# Minibinder mutations against V-type ATP synthase subunit D

The target is V-type ATP synthase subunit D from Eubacteriales.

Target sequence: MEKLNVNPNRMELAELKSKLMVAKQGHELLKGKQDELVHRFVVVVNQSKKLRADVTEQFTGLYQEFALVGAEISPDFLEEAFMSSGNSSNIEVTEKSIMGVRVPQFDYSVSKEEISYPYSFSYTNSELDASLRKCHIMMEKIVLLAELEKTCELLTNEIEKIRRRVNALEFMTIPQLQESIRYIQMKLDENERGNLVRLIKVKNKTKKQMSK

Starting binder: SFEEILNNAIKKVIRVLAQMEEASSDDDDDDDDDDSDDRSKEAAERLKRIMRESLPAMLESLRDERRERRRRR

Here is the predicted structure of the unmutated complex.
């Protein structure tokens, strides 16, 4: 453990004790932030897991619905479904804060007007219309999954940054300050003992001179 | 597998939306909102393309998984 190279004196001891107090306060705050970020990370991971299960269930349901009506989901069918939402689909990328970490918020939306289908699909029944609407809902869910995944990545990066700072304080900075403080305290105690011995000698010499 | 195809689609979506954000940040000259609207439309079209490519593969992987389970019974 390295101690700081300082001259022993009371001003330097007070400065080091102040730095140690600040370092301990920073360590405690970072530990608290780390714990809260980890908690938030777990919440986001669980949200992602639930959404993935929902997406899998919705895809399975979509497959079964198309099989019931004898329809196949072909690239041409999907192009027609998304054509009705052509240039009117809206995507916004904004930013929000989770415990000081700036994470993206992805908003995909399609207006109600865009979900209506051309008359060339007028022979499709209401069940096929419901299946096509599921395709648009799936896009929204996949965009939300992307948001959650990116949020997890950014939270993990911040957690690791904080962990490194916590480790530096805990295993380097705070022990170094403690050792320097102990060294300076020891030297000041030695100086005080020497000064006390000199004061006793002066007092004894003065007492002798007064009594002759 | 379904999970792999879904993960790949999600990564492509993240890439498109991150590129949209980075391009907006590079042009910081004060300008009207026309450039932002064009980027939103381009990103939406790229997302639709990702979905069009990924949906059939995801559904086919679910069909193959159901056939595999029936063979094992």
């Amino acid at each position: 453990m390295e101690k700081l190279n300082v001259n022993p004196n009371r001003m330097e001891l007070a400065e080091l004790k102040s730095k140690l107090m600040v370092a301990k306060q920073g360590h405690e705050l970072l530990k608290g932030k780390q714990d809260e970020l980890v908690h938030r990370f777990v919440v986001v991971v669980n949200q992602s897991k639930k959404l993935r299960a929902d997406v899998t269930e919705q895809f399975t349901g979509l497959y079964q619905e198309f099989a019931l009506v004898g329809a196949e989901i072909s690239p041409d069918f999907l192009e027609e479904a998304f054509m009705s939402s052509g240039n009117s689909s809206n995507i916004e990328v904004t930013e929000k804060s989770i415990m000081g970490v700036r994470v993206p918020q992805f908003d995909y939306s399609v207006s109600k007007e865009e979900i209506s289908y051309p008359y060339s699909f007028s022979y499709t029944n209401s069940e096929l219309d419901a299946s096509l609407r599921k395709c648009h809902i799936m896009m929204e869910k996949i965009v939300l999954l992307a948001e959650l995944e990116k949020t997890c990545e950014l939270l993990t990066n911040e957690i690791e940054k904080i962990r490194r700072r916590v480790n530096a304080l805990e295993f380097m900075t705070i022990p170094q300050l403690q050792e320097s403080i102990r060294y300076i305290q020891m030297k000041l105690d030695e100086n005080e003992r020497g000064n006390l011995v000199r004061l006793i000698k002066v007092k004894n010499k003065t007492k002798k001179q007064m009594s002759k | 597998s379904f999970e792999e195809i879904l993960n790949n689609a999600i990564k492509k979506v993240i890439r498109v939306l991150a590129q949209m954000e980075e391009a907006s940040s590079d042009d910081d000259d004060d300008d009207d909102d026309d450039d932002s609207d064009d980027r939103s439309k381009e990103a939406a079209e790229r997302l639709k393309r990702i979905m069009r490519e990924s949906l059939p593969a995801m559904l086919e992987s679910l069909r193959d998984e159901r056939r595999e389970r029936r063979r094992r019974r």

All structures and binding effects here come from computation rather than experiment.

## The binder's first helix and its partners

What do Asn7His and Leu55Val do to the starting binder, the first parent? Its Asn7 hydrogen-bonds to target Arg52, and its Leu55 rests against target Phe59 and Leu78.

Prediction: The design is predicted to bind more weakly, so the parent stays. Val55 keeps both neighbors, but His7 only grazes target Arg52, which also loses its salt bridge to binder Glu3. Those lost polar links may be the cost.

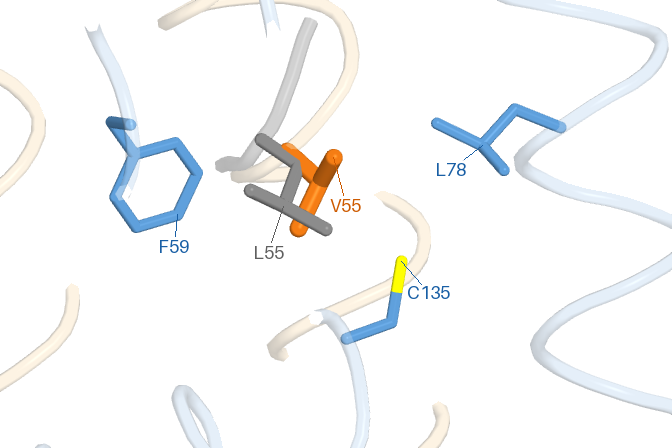
Leu55Val near target Phe59, Leu78 and Cys135, with the old side chain gray, the new one orange and target residues blue. Only one of the repeated predictions is pictured each time, with dashes for its possible hydrogen bonds; the discussion ignores those that don't recur across predictions.

How does the parent respond to Leu6Trp and Ile10Glu? Leu6 touches target Val55 and Ile142, while Ile10 touches target Leu145, Ala146 and Glu149.

Prediction: Far weaker binding is expected, with no reliable placement on the target. Tryptophan may be too bulky, and glutamate brings negative charge to a largely nonpolar patch beside target Glu149.

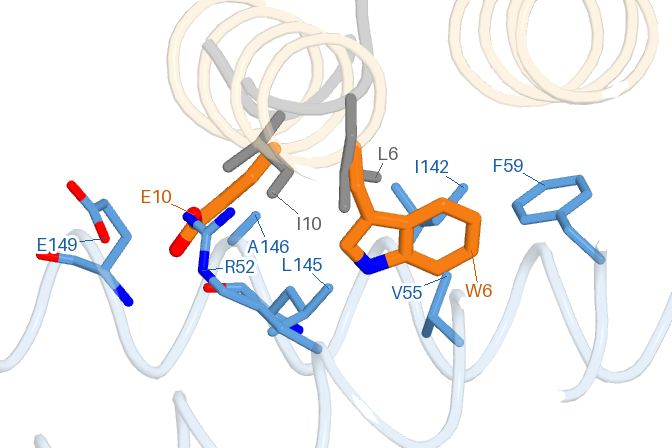
Leu6Trp and Ile10Glu overlaid on the parent's pose, near target Val55, Ile142, Leu145 and Glu149.

What follows from Ile14Gln, Leu17Arg and Ala43Gly? Ile14 contacts target Ala146, Leu17 lies on target Ile91, Val93 and Phe106, and Ala43 brushes target Ile91.

Prediction: Predicted binding is about unchanged, and the parent is kept. Gln14 hydrogen-bonds to the backbone of target Ala146. Arg17 lies along target Val93, Pro104 and Phe106 and bonds to the backbone of Thr94 and Gln105. Both sites appear to accept polar groups.

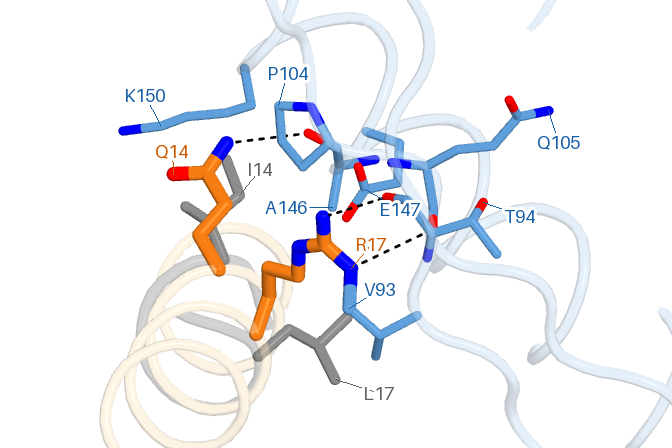
Leu17Arg and Ile14Gln with target Val93, Thr94, Pro104, Gln105 and Ala146.

What about Asn7Met, Ile14Glu and Pro56Glu? The original residues contact target Arg52, Ala146 and Leu78, respectively.

Prediction: This design is predicted to bind far more weakly and finds no dependable pose. Methionine cannot replace asparagine's hydrogen bond, and Glu14 would approach acidic target residues, though any of the three could be responsible.

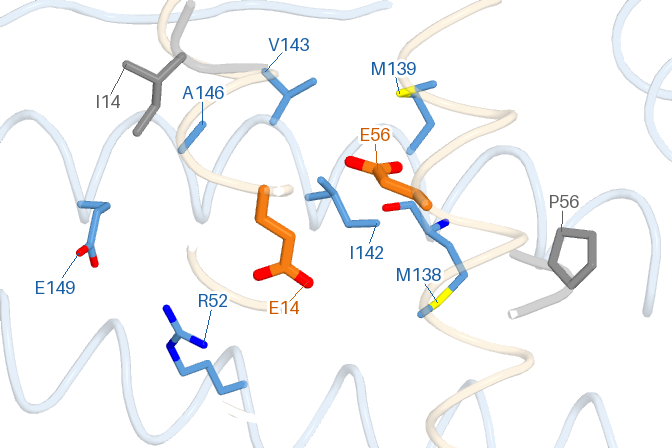
Ile14Glu and Pro56Glu superimposed on the parent's pose, with target Ile142, Ala146 and Glu149.

How do Ile5Leu, Ile14Arg and Leu59Ile fare? Ile5 has no lasting target contact, Ile14 touches target Ala146, and Leu59 meets target Phe59, Tyr63 and Ile73.

Prediction: The design is predicted to bind more tightly and becomes the parent, carrying all three mutations forward. Arg14 retains target Ala146 and adds salt bridges to Glu149 and Glu153. Leu5 stays clear of the target and Ile59 loses target Tyr63, so charge pairing is the likeliest benefit.

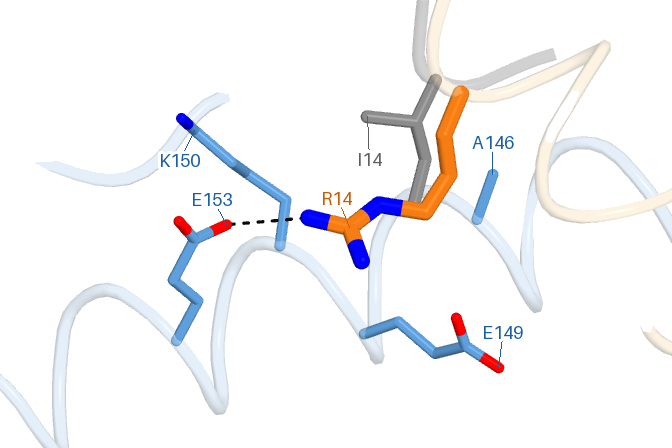
Ile14Arg beside target Ala146, Glu149, Lys150 and Glu153.

## Around target Phe59 and Ser89

What happens with Ser40Met and Leu62Tyr? Ser40 hydrogen-bonds to the backbone of target Ile91, and Leu62 leans on target Phe59.

Prediction: Modelled binding is much weaker, without a trustworthy pose. Methionine removes the bonding hydroxyl and adds bulk, while tyrosine may crowd its site.

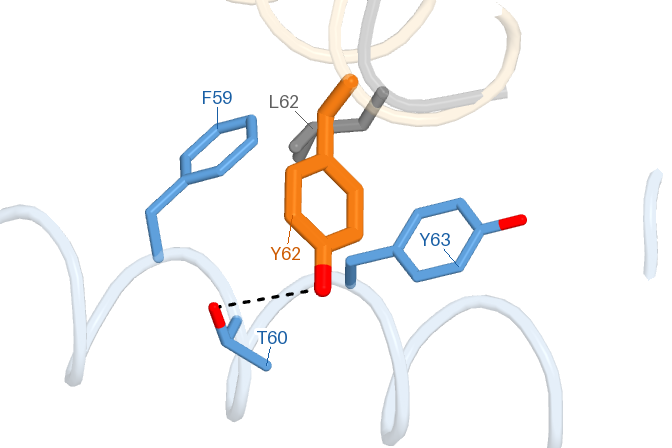
Leu62Tyr near target Phe59, Thr60 and Tyr63.

What is the effect of Leu6Asp with Val13Met? In this parent, Leu6 lightly touches target Arg52, Val55 and Thr56, and Val13 skims target Ile142 and Ala146.

Prediction: The pair is predicted to bind far more weakly, and its position is uncertain. Such light contacts explain little, but aspartate may be costly to bury, or methionine too long to fit.

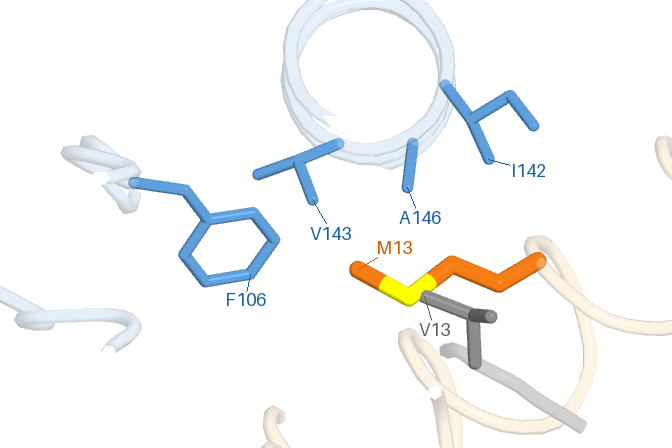
Val13Met among target Phe106, Ile142, Val143 and Ala146.

Where do Phe2Ile, Lys48Gln and Leu55Met lead? Phe2 covers target Thr56 and Phe59. Lys48 lies against target Phe82 and hydrogen-bonds to Ser89, and Leu55 contacts target Phe59, Leu78 and Phe82.

Prediction: Weaker binding is predicted. The binder shifts: Ile2 meets target Phe59 and Tyr63, Gln48 bonds to target Tyr108, and Met55 reaches target Leu62, Phe66, Phe82 and Cys135. Binder Glu3 loses its salt bridge, suggesting that altered packing disturbs distant contacts.

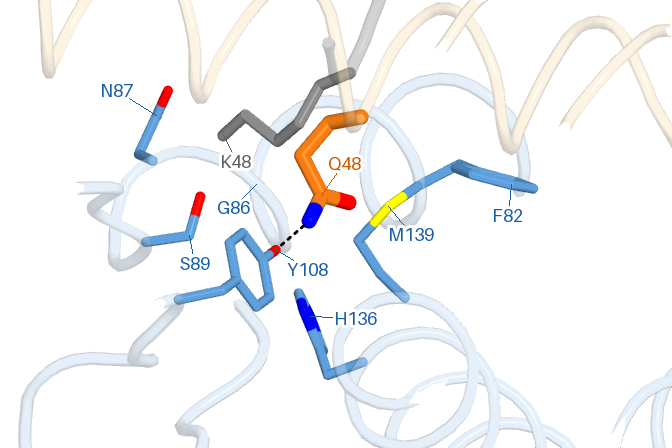
Lys48Gln with target Phe82, Gly86, Ser89 and Tyr108.

What comes of Lys41Leu, Lys48Arg and Arg63Met? Lys41 grazes target Ser89 and Asn90, Lys48 contacts target Phe82 and Ser89, and Arg63 pairs with target Glu72.

Prediction: The design is predicted to bind much more weakly. Leu41 remains peripheral. Arg48 bonds to target Ser89 and the Gly86 backbone but leaves Phe82, and Met63 trades the salt bridge for contact with target Tyr63. These losses may contribute, as may removing two positive charges.

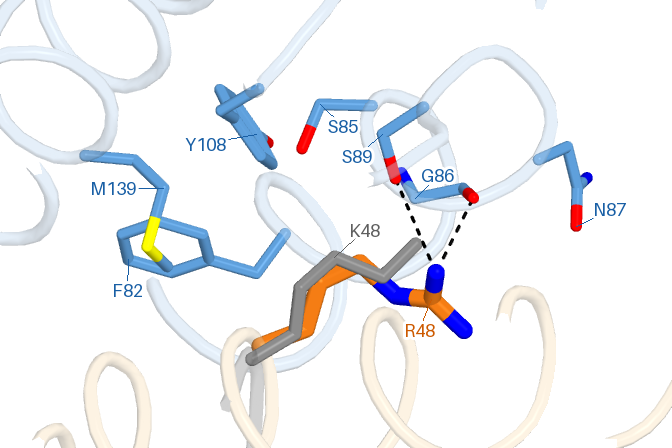
Lys48Arg near target Phe82, Gly86 and Ser89.

How does Lys48Gln behave alongside Leu62His? The parent's Lys48 touches target Phe82 and Ser89, and its Leu62 touches target Phe59.

Prediction: Computed binding is essentially the same, so neither mutation is kept. Gln48 preserves the hydrogen bond to target Ser89, while His62 keeps target Phe59 and bonds to Thr60. These may offset binder Arg52 losing its salt bridge to target Glu79.

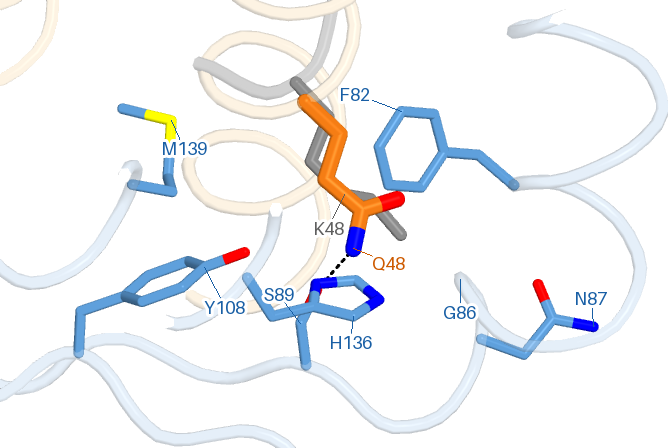
Lys48Gln beside target Phe82, Ser89 and Tyr108.

What do Ile10Lys, Lys48Glu and Leu62Val do together? Ile10 sits on target Leu145 and Ala146, Lys48 on target Phe82 and Ser89, and Leu62 on target Phe59.

Prediction: Binding is expected to be far weaker, and no convincing complex forms. A charge at position 10 is again suspect, although the charge reversal and the shorter valine could also matter.

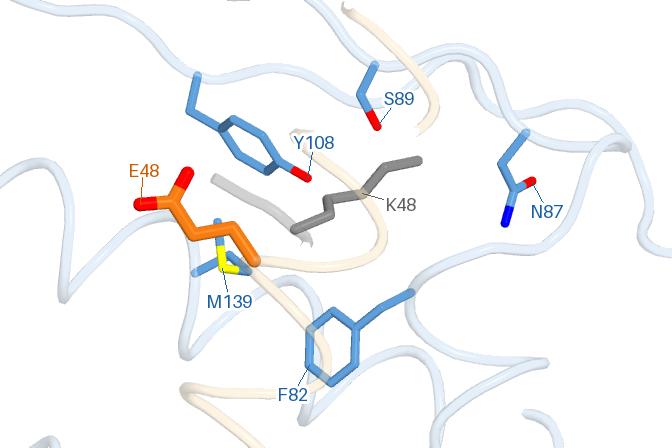
Lys48Glu overlaid on the parent's pose, near target Phe82, Ser89 and Tyr108.

## Nonpolar patches and their charged edges

What results from Ile10Asn, Arg14His and Ala43Asn? Ile10 contacts target Leu145 and Ala146, Arg14 pairs with target Glu149 and Glu153, and Ala43 only brushes target Ile91.

Prediction: With no settled pose, this design is predicted to bind far more weakly. Even an uncharged polar residue may suit position 10 poorly, and the shorter, mostly neutral histidine is unlikely to keep arginine's salt bridges.

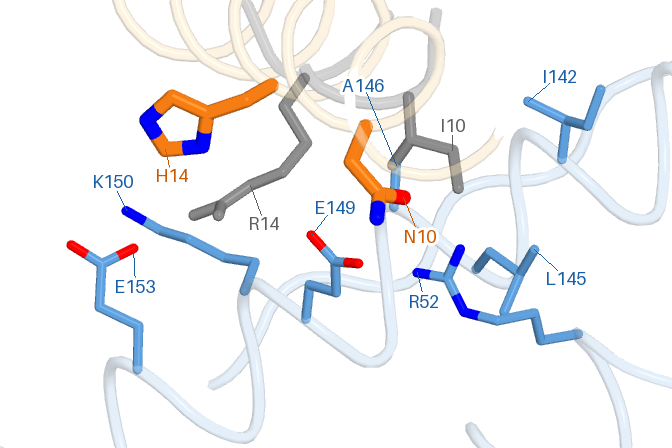
Ile10Asn and Arg14His superimposed on the parent's pose, with target Leu145, Ala146, Glu149 and Glu153.

How do Leu17Asn and Leu55Phe compare with the parent? Leu17 touches target Ile91 and Phe106, and Leu55 touches target Phe59, Leu78 and Phe82.

Prediction: Little change in binding is predicted, and the parent stands. Asn17 keeps only target Phe106, whereas Phe55 adds target Cys135 and Met138. Extra packing at one site may balance the loss at the other.

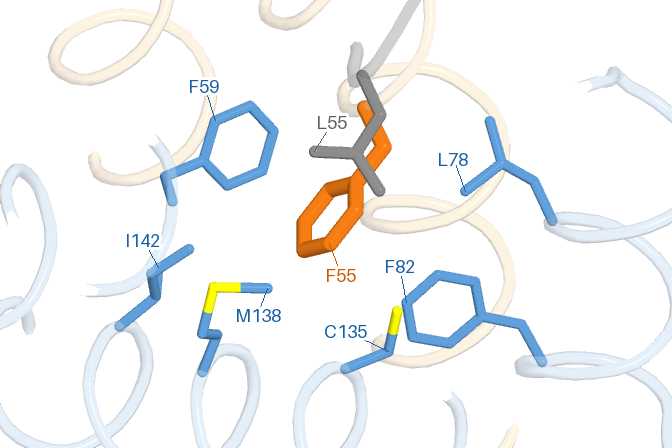
Leu55Phe among target Phe59, Leu78, Phe82, Cys135 and Met138.

What about Arg15Pro, Lys41Arg and Lys48Leu? Arg15 has no persistent target contact, Lys41 skims target Ser89 and Asn90, and Lys48 lies on target Phe82 and bonds to Ser89.

Prediction: The design is predicted to bind more weakly. Arg41 stays marginal, and Leu48 keeps target Phe82 but loses the hydrogen bond. Pro15 may distort the first helix, consistent with binder Arg14 no longer lying against target Glu149.

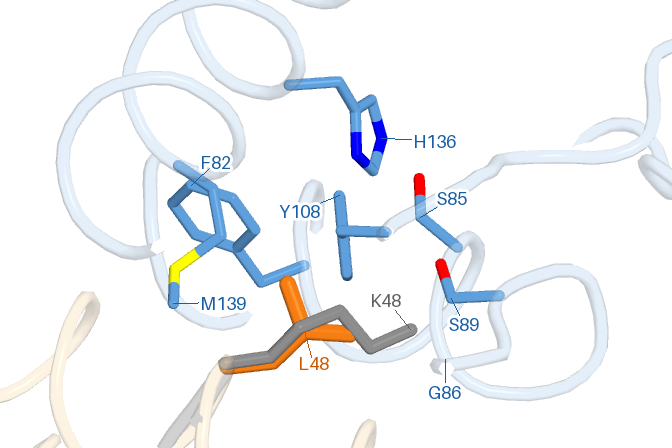
Lys48Leu near target Phe82, Ser89 and Tyr108.

What follows from Phe2Tyr and Asp28Arg? Phe2 rests on target Thr56 and Phe59, while Asp28 sits in the binder's acidic loop without steady target contact.

Prediction: Tighter binding is predicted, making this the new parent with both mutations. Tyr2 keeps the ring contacts and adds a hydrogen bond to target Thr56, a plausible source of the gain. Arg28 makes no steady contact but could help by reducing the loop's negative charge.

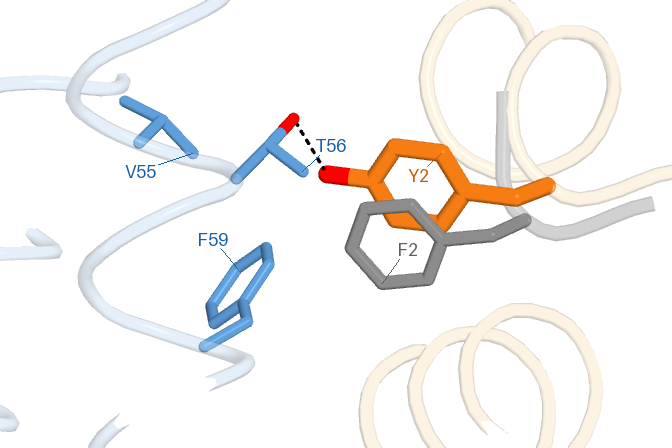
Phe2Tyr with target Val55, Thr56 and Phe59.

What happens when Arg14Glu accompanies Leu17Arg? Arg14 touches target Ala146 and Glu149 and pairs with Glu153, near the like-charged Lys150. Leu17 contacts target Ile91 and Phe106.

Prediction: The design is predicted to bind far more weakly. The binder moves, and neither new residue holds a target contact. Since Arg17 is tolerated in an earlier design, repulsion between Glu14 and the target's glutamates is the likelier cause.

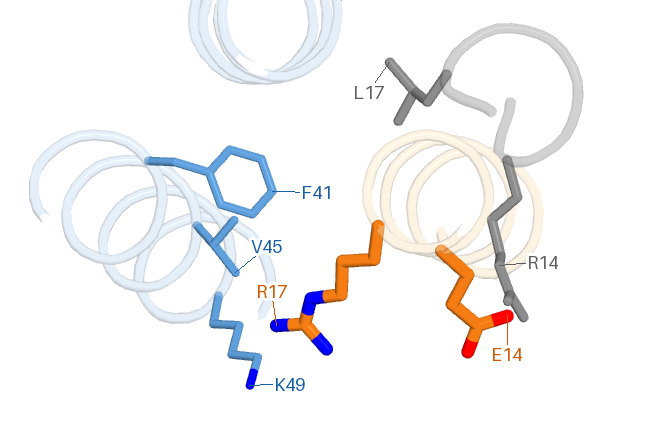
Leu17Arg and Arg14Glu, with the parent overlaid on this design's pose, near target Phe41, Val45 and Lys49.

How do Leu47Asp and Arg52Gln fare? Leu47 lightly touches target Ile91, Met139 and Val143. Binder Arg52 lies along target Leu78, Phe82 and Met83 and pairs with Glu79.

Prediction: Much weaker binding is expected, with no credible pose, so the parent remains. Aspartate puts charge in nonpolar surroundings, and glutamine gives up arginine's reach and salt bridge. Either could be responsible.

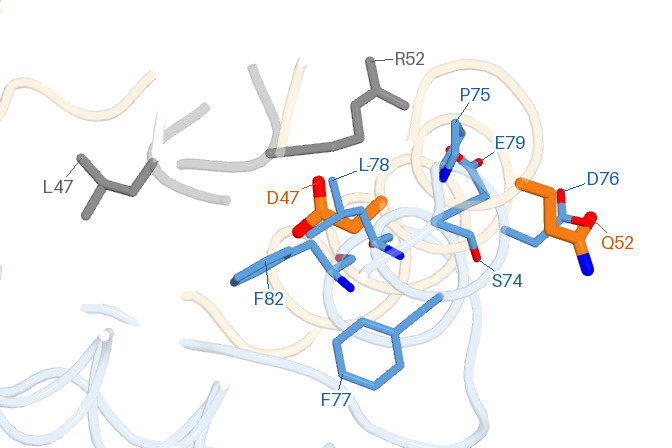
Arg52Gln and Leu47Asp overlaid on the parent's pose, near target Leu78, Glu79 and Phe82.

## The whole interface

The best design carries Phe2Tyr, Ile5Leu, Ile14Arg, Asp28Arg and Leu59Ile. It is predicted to bind far more tightly than the starting binder, with a confidently modelled interface.

Final binder: SYEELLNNAIKKVRRVLAQMEEASSDDRDDDDDDDSDDRSKEAAERLKRIMRESLPAMIESLRDERRERRRRR

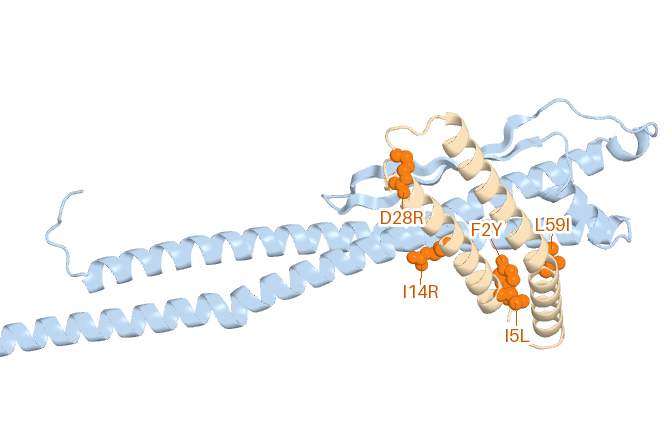
The final complex, with the target pale blue, the binder pale orange and side chains that differ from the start as orange spheres.

Every design combines mutations, so individual preferences are inferences. The predictions favor a nonpolar core: binder Ile10 on target Leu145 and Ala146, binder Met51 and Leu55 against target Phe82, and leucines at binder positions 6 and 47.

Around that core, they favor binder Tyr2 at target Thr56, and binder Arg14 facing target Glu149 and Glu153. They also favor keeping binder Glu3 and Asn7 at target Arg52, binder Ser40 at the target Ile91 backbone, and binder Lys48 and Arg52 along target Phe82. In particular pairings, the binder tolerates arginine or asparagine at 17, glutamine at 48, phenylalanine at 55 and histidine at 62.

The predictions argue against polar or charged residues at binder position 10, acids at 6, 14 or 47, tryptophan at 6, and proline within the first helix.